Client: The target is a GTP-binding protein from Robiginitomaculum sp.

Target sequence: MSHVQHELVQKFPEKKEQIHNLKMNDSHFARLFDEYHELNRRVHRIESRGTDRSDETMEDIKKQRIILLDELINILEK

Starting nanobody: DVQLVESGGGLVQPGGSLRLSCAASESLSGIPAMAWYRQGPGEQRELVAVISLGGRTNYADSVKGRFTISRDNAKNMVYLLMSNLRPEDTAVYYCNRNRDGPWGQGTQVTVSS

A model of the two together, with the target as the first chain:
């Protein structure tokens, strides 16, 4: 559940077609999308395993994820 | 892959300022986020600041209000302006797109009286 709730389509189900079109046709959006979801997978992996990775590492990844999400939202609301 | 060269480090007194530079071998215009990390003696590498392609920023709490990250996509440069430096800021500083590398040589910042 945790990484699914952070997926862009789950956050904006009404924009599903717009997200798909941008991912296929806008290289800037596609790179943002891919990196955002890579960071989501990293956070999910850390949270699900209870690894010896520090809380600081996860918090660093979350700081990066937030600014990528903010940029994606800005593109979608234009 | 992008090669990154850090520079601008040095020895500085507490309260001093430095500006770090990161030169990229490829265009930064396709890179959604760039970051500065640091690694102090015996410590793990930690995020200092991150900046998106659109200019949005985030900072570690320990440097907020003292450090400013910026990027110049036309020059393929990322900068870290460090102000009011403290001994605990002593570290090797690295720029990177994400945490997994590849990492450059870094630039040493030493804050000592």
């Amino acid at each position: 559940m945790s990484h699914v709730q952070h997926e862009l389509v789950q956050k904006f189900p009404e924009k599903k077609e717009q997200i798909h079109n941008l991912k296929m046709n806008d290289s800037h959006f596609a790179r943002l999308f891919d990196e955002y979801h890579e960071l989501n997978r990293r956070v999910h992996r850390i949270e699900s395993r209870g690894t010896d990775r520090s809380d600081e590492t996860m918090e660093d990844i979350k700081k990066q994820r937030i600014i990528l999400l903010d940029e994606l939202i800005n593109i979608l609301e234009k | 892959d992008v090669q990154l060269v850090e520079s601008g480090g040095g020895l500085v007194q507490p309260g001093g300022s430095l500006r770090l530079s990161c030169a990229a071998s490829e265009s930064l215009s396709g890179i959604p986020a760039m970051a500065w990390y640091r690694q102090g003696p015996g410590e793990q590498r930690e995020l200092v600041a991150v900046i998106s392609l659109g200019g949005r920023t985030n900072y570690a709490d320990s440097v907020k209000g003292r450090f400013t990250i910026s990027r110049d996509n036309a020059k393929n440069m990322v900068y870290l302006l460090m102000s009011n430096l403290r001994p605990e800021d002593t570290a090797v500083y690295y720029c990177n797109r994400n945490r997994d590398g590849p990492w450059g040589q870094g630039t040493q910042v030493t804050v000592s009286s």

Consultant: All the structures and binding effects we discuss are computed predictions, not measurements.

Client: Consider S52D, numbering sequentially along each chain. The starting binder has no reliable placement on the target, so the contacts of its CDR2 residue Ser52 are unknown. Does the mutation raise, lower, or preserve predicted binding?

Consultant: It lowers it. This candidate cannot be placed reliably either, so no contact explains the drop.

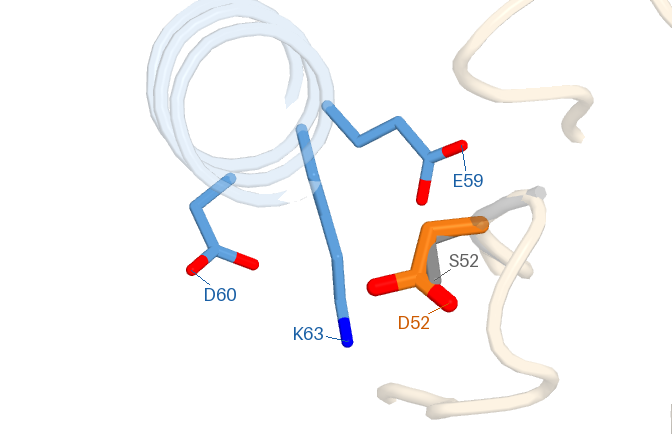
S52D near target Glu59, Asp60 and Lys63, with the old binder overlaid on the new pose, the old side chain gray, the new one orange and target residues blue. Only one of the repeated predictions is pictured each time, with dashes for its possible hydrogen bonds; the text follows the consensus of the predictions, so the two can differ.

Client: S29G+V50P changes Ser29 in CDR1 and Val50 in CDR2, whose contacts are likewise unknown. Does it leave predicted affinity intact?

Consultant: No, predicted affinity actually increases greatly, and this becomes the current lead. The binder now has a defined pose, with Pro50 against target Gln64 and Ile67, while Gly29 makes no lasting contact. The compact proline ring may suit that helical surface, and glycine may let CDR1 adjust, but their contributions cannot be separated.

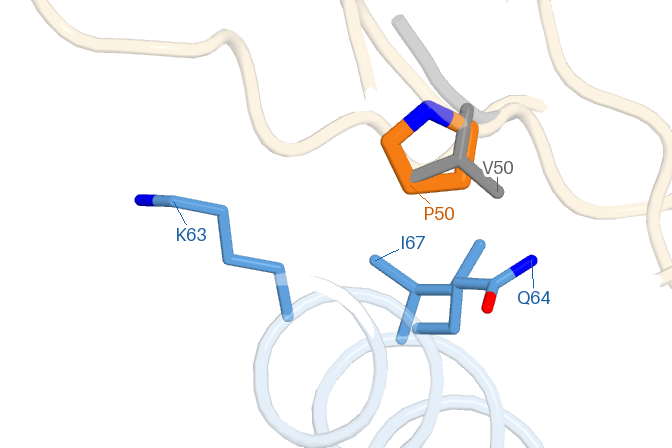
V50P with target Lys63, Gln64 and Ile67.

Client: Tyr59 in CDR2 just grazes target Lys63. Rate Y59L: helps, hurts, or neutral?

Consultant: It hurts predicted binding. Leucine grazes Lys63 too, but target Glu71 loses its packing with binder Ser52 and its salt bridge with binder Arg56. The tyrosine may help indirectly, by supporting the shape of CDR2.

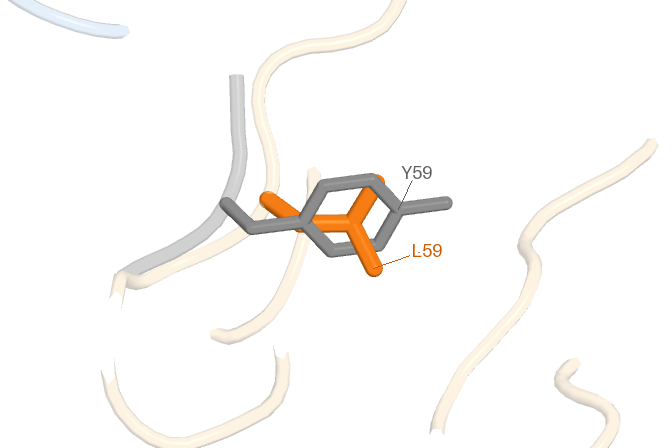
Y59L, with no target residue near enough to be drawn.

Client: Gly54 in CDR2 hydrogen-bonds through its backbone to target Glu71. Following G54H, how does the binder compare with the current lead?

Consultant: It is predicted to bind worse. His54 engages target Asp70 instead, through packing and both backbone and side-chain hydrogen bonds. Meanwhile, binder Arg56 loses its salt bridge to Glu71, and binder Leu47 stops packing against target Gln64. Glycine probably allows a turn that fits the surrounding interface better.

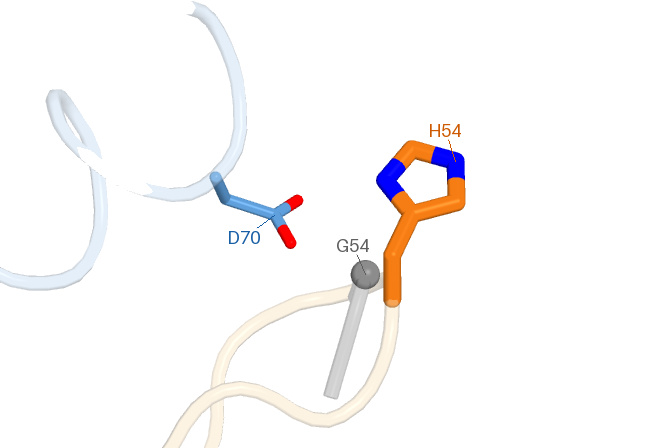
G54H with target Asp70, the old binder overlaid on the new pose.

Client: Arg99 in CDR3 forms a salt bridge with target Asp60. Weaker or stronger: the binder with R99V?

Consultant: Weaker, in the prediction. Valine rests against target Arg42, but that nonpolar contact apparently does not make up for losing a polar partner for Asp60.

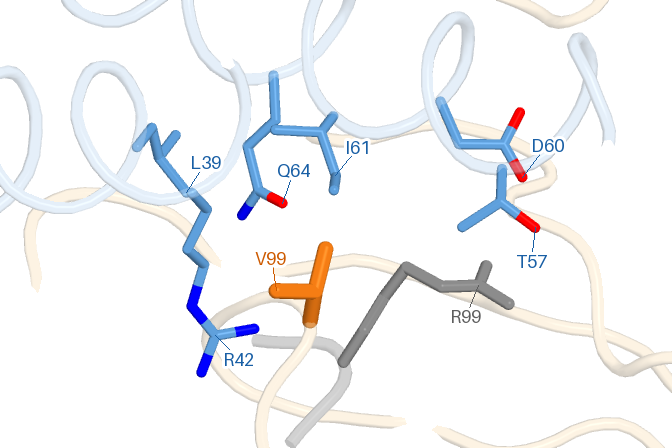
R99V with target Leu39, Arg42, Thr57, Asp60, Ile61 and Gln64.

Client: Consider A33R in CDR1, where Ala33 lightly brushes target Glu35, Ile67 and Leu68. Does it raise, lower, or preserve binding?

Consultant: It sharply lowers predicted binding, and the binder no longer has a dependable pose. Although Glu35 offers an opposite charge, arginine is probably too long and polar for a site bordered by Ile67 and Leu68.

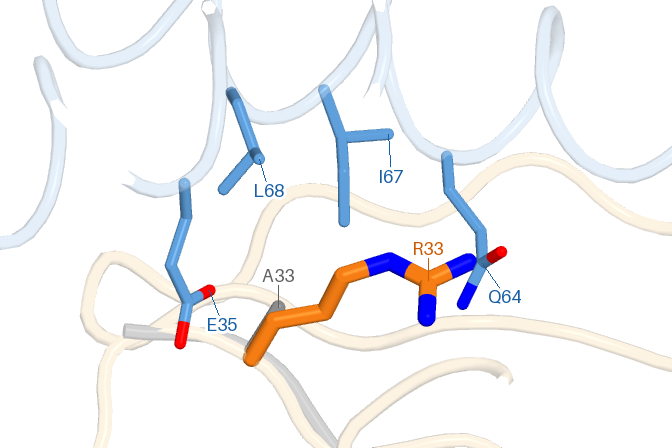
A33R overlaid on the earlier pose, with target Glu35, Gln64, Ile67 and Leu68.

Client: Does A33L, replacing that same lightly touching alanine, leave affinity intact?

Consultant: No, predicted affinity rises, and A33L joins the current lead. Leu33 nestles against target Gln64, Ile67 and Leu68, likely filling hydrophobic space that alanine leaves empty. The gain comes even though binder Ser52 loses its packing, and binder Arg56 its salt bridge, with target Glu71.

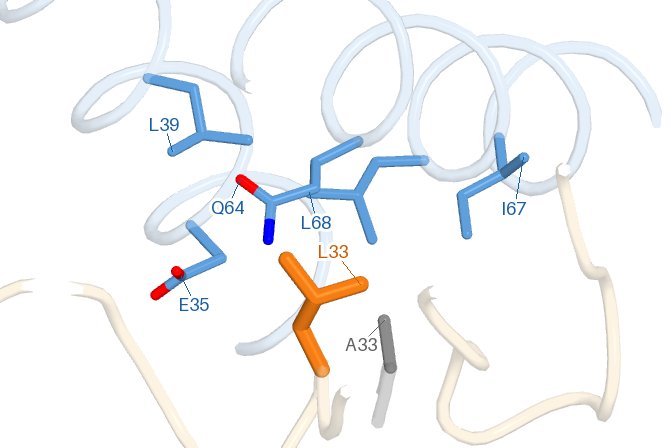
A33L with target Glu35, Leu39, Gln64, Ile67 and Leu68.

Client: Ala35 in CDR1 skims target Gln64, and binder Pro50 sits against Gln64 and Ile67. Rate A35W+P50W: helps, hurts, or neutral?

Consultant: It hurts predicted binding badly, leaving no trustworthy pose. Two large indole rings probably crowd a closely fitting patch, though either mutation alone could be responsible.

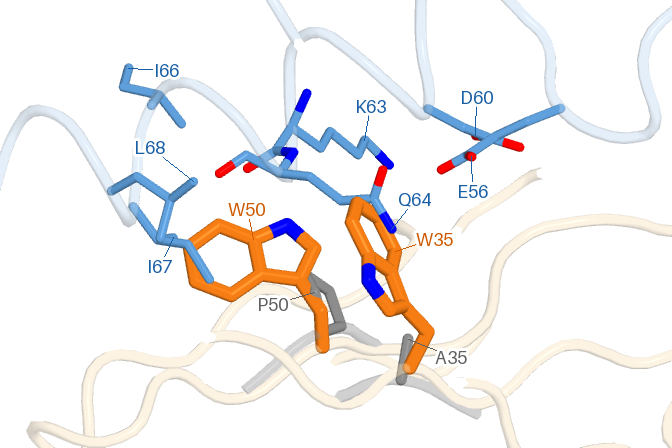
A35W+P50W overlaid on the earlier pose, with target residues including Asp60, Lys63, Gln64 and Ile67.

Client: Pro32 in CDR1 lies against target Arg31, Leu32 and Glu35. Following P32S, how does the binder compare with the current lead?

Consultant: It is expected to bind worse. Ser32 makes a hydrogen bond to Glu35 but gives up the proline's packing, and binder Ser52 shifts its packing from target Ile67 to Glu71. This suggests that position 32 needs to cover surface, which a small polar side chain does poorly.

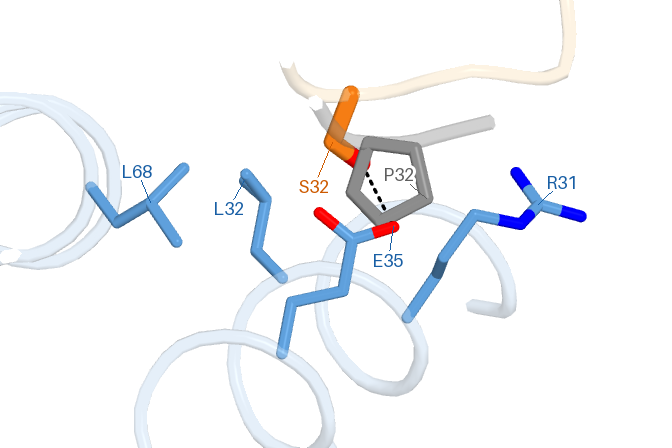
P32S with target Arg31, Leu32, Glu35 and Leu68.

Client: In the current lead, Gly30 of CDR1 just reaches target Arg31, and Arg99 of CDR3 now only brushes target Arg42, Thr57 and Asp60. Weaker or stronger: the binder with G30S+R99Q?

Consultant: Neither: predicted binding is about the same, and the pair is not kept. Ser30 packs against Arg31, Gln99 hydrogen-bonds to Asp60, and the backbone of binder Asn98 bonds to Arg42. Glutamine may be an adequate polar substitute, but the two mutations could also offset each other.

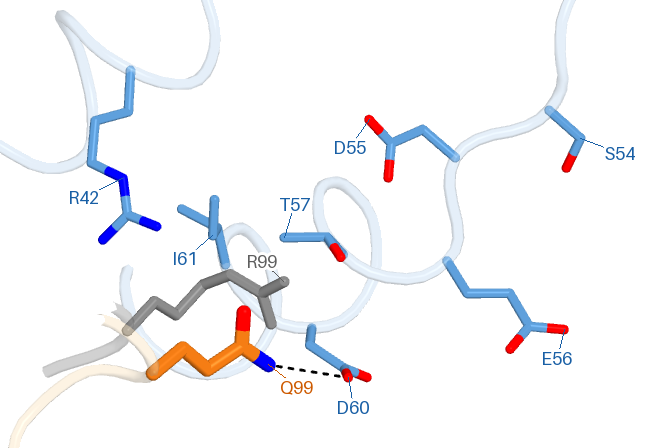
R99Q with target residues including Arg42, Thr57 and Asp60.

Client: Consider T57A in CDR2, where the binder's Thr57 makes glancing contact with target Ile67. Does it raise, lower, or preserve binding?

Consultant: It preserves predicted binding, and the current lead stays as it is. Alanine touches Ile67 just as lightly, so the threonine side chain seems to add little. Binder Leu47 loses its backbone hydrogen bond to target Asp60, at no evident cost.

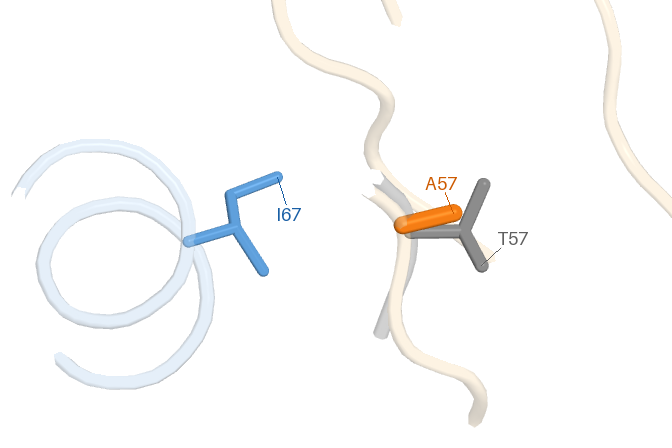
T57A with target Ile67.

Client: Binder Ser52 now packs against target Ile67 and hydrogen-bonds to Glu71. Does S52R leave affinity intact?

Consultant: No, predicted affinity drops steeply, and the binder cannot be placed with confidence. Arginine could in principle pair with Glu71, but serine seems to occupy a tight space where a long side chain will not fit.

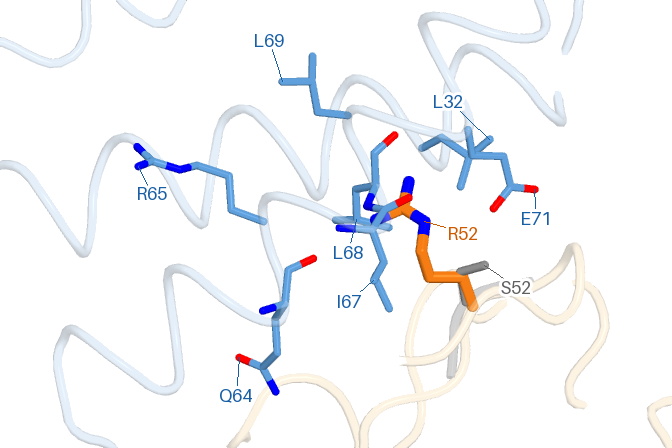
S52R overlaid on the earlier pose, with target residues including Ile67, Leu68 and Glu71.

Client: Binder Pro32 still rests on target Arg31, Leu32 and Glu35. Rate P32W: helps, hurts, or neutral?

Consultant: It helps predicted binding, and P32W enters the current lead. Trp32 packs against target Arg31, Leu32 and Glu71 and hydrogen-bonds to the backbone of target His28. The backbones of binder Trp32 and Leu33 both bond to Glu35. Binder Leu33 and Ser52 stop packing against target Ile67, but Glu71 regains its packing with Ser52 and its salt bridge with binder Arg56. The broad indole, with its hydrogen-bond donor, likely anchors CDR1 in a position that also suits CDR2.

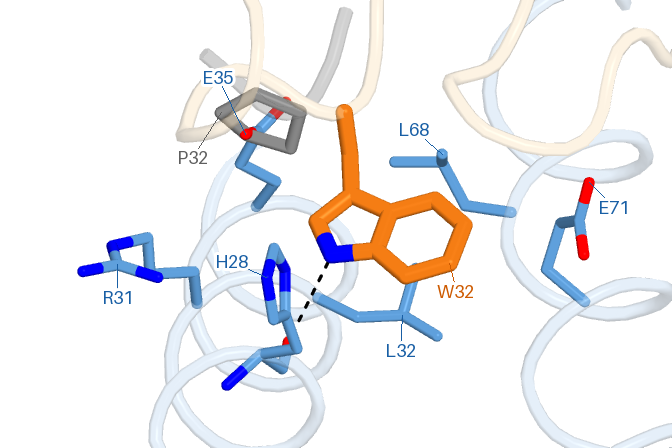
P32W with target His28, Arg31, Leu32, Glu35, Leu68 and Glu71.

Client: Leu53 in CDR2 has only marginal contact with target His28. Following L53D, how does the binder compare with the current lead?

Consultant: It is predicted to bind far worse. Asp53 gains a hydrogen bond to His28, and binder Arg56 adds packing against target Ile67, but the new carboxylate sits close to target Glu71. Repulsion between those negative charges probably outweighs the gains.

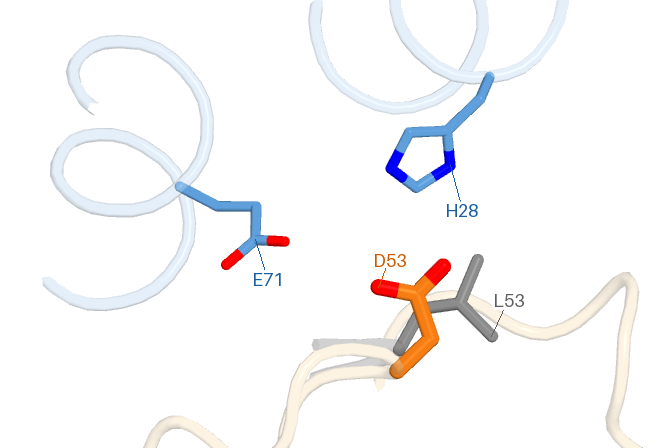
L53D with target His28 and Glu71.

Client: Binder Thr57 grazes target Ile67, while Asp100 in CDR3 has no consistent partner. Weaker or stronger: the binder with T57A+D100R?

Consultant: Much weaker, as modelled. Ala57 still grazes Ile67, and Arg100 scarcely reaches target Glu38. Binder Trp32 and Leu33 lose their backbone bonds to target Glu35, and binder Tyr37 loses its hydrogen bond to target Gln64. Since T57A alone is neutral in an earlier lead, D100R is the likelier cause, perhaps by shifting the pose, but it is not tested separately.

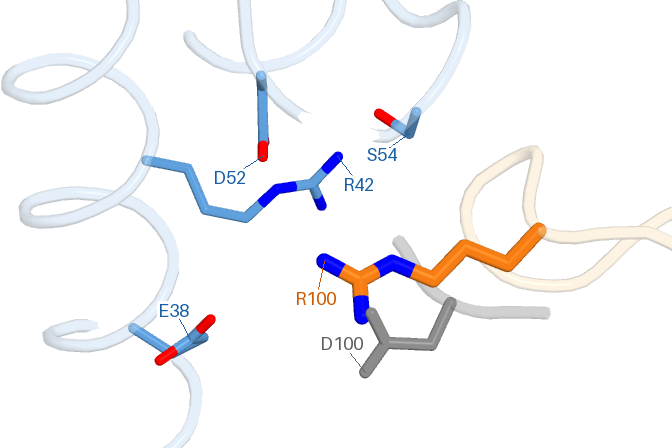
D100R with target Glu38, Arg42, Asp52 and Ser54.

Client: Consider L33F. Binder Leu33 packs against target Gln64 and Leu68, and its backbone bonds to Glu35. Does the mutation raise, lower, or preserve binding?

Consultant: It greatly lowers predicted binding. Phe33 contacts target Gln64, Ile67 and Leu68, but its backbone bond is gone. Binder Trp32 loses its hydrogen bonds to target His28 and Glu35, and trades packing against Glu71 for Glu35 and Leu68. Binder Arg99 picks up target Glu56. The ring seems too bulky here, displacing the neighbouring tryptophan where leucine fits beside it.

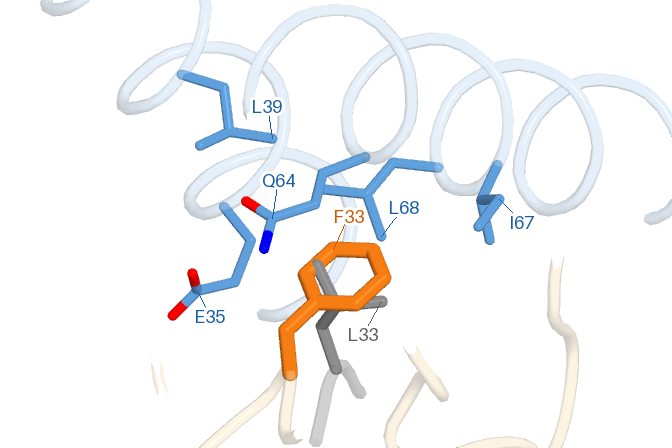
L33F with target Glu35, Leu39, Gln64, Ile67 and Leu68.

Client: Arg56 in CDR2 lies along target Asp70 and Glu71, forming a salt bridge with the latter. Does R56Y leave affinity intact?

Consultant: No, predicted affinity falls a long way. Tyrosine keeps that packing and adds contact and a hydrogen bond with target Asn74, but cannot supply the salt bridge. Binder Trp32 and Leu33 gain packing against target Glu35 and Ile67 respectively, yet both lose their backbone bonds to Glu35, and Trp32 loses its bond to target His28. A positive charge at this acidic patch may help hold both loops in place.

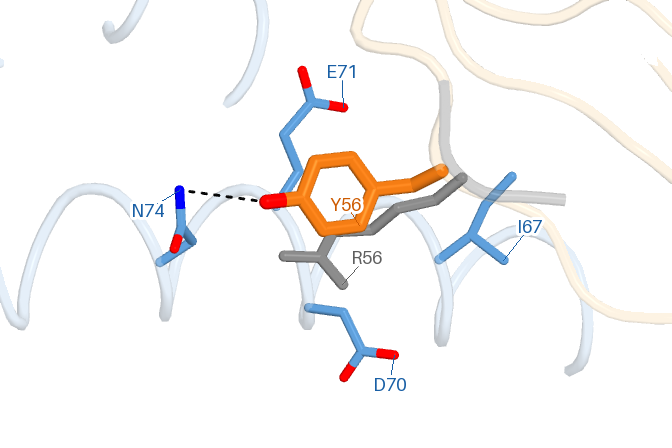
R56Y with target Ile67, Asp70, Glu71 and Asn74.

Client: Which candidate is best overall?

Consultant: The one carrying S29G+P32W+A33L+V50P. It is predicted to bind far better than the starting nanobody, with moderate confidence in the modelled interface.

Its sequence is: DVQLVESGGGLVQPGGSLRLSCAASESLGGIWLMAWYRQGPGEQRELVAPISLGGRTNYADSVKGRFTISRDNAKNMVYLLMSNLRPEDTAVYYCNRNRDGPWGQGTQVTVSS

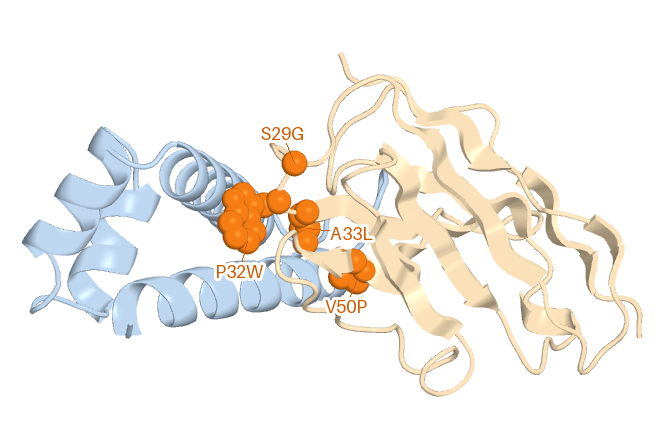
The whole final complex, with the target pale blue, the binder pale orange and the side chains that differ from the start as orange spheres.

Client: What does this target want from a binder?

Consultant: The predictions favor well-sized hydrophobic side chains against its helices, supported by polar contacts to target Glu35 and Glu71. In CDR1, that means a broad tryptophan at 32 and a medium-sized leucine at 33, with both backbones bonded to Glu35. In CDR2, they favor small Ser52, Gly54 and positive Arg56 around Glu71. Compact Pro50, introduced together with Gly29, covers target Gln64 and Ile67.

Other modelled contacts come from positions never varied: binder Asn58 meets target Lys63 and Ile67, while framework Tyr37, Gln44 and Leu47 hydrogen-bond to target Gln64, Arg53 and Asp60 respectively.

The predictions disfavor arginine at binder positions 33 and 52, phenylalanine at 33, serine at 32, paired tryptophans at 35 and 50, and a negative charge beside target Glu71. They also favor keeping binder Tyr59, a polar residue at 99 and probably Asp100. Several candidates gain a hydrogen bond and still lose predicted affinity, so weigh each new contact against those it disturbs.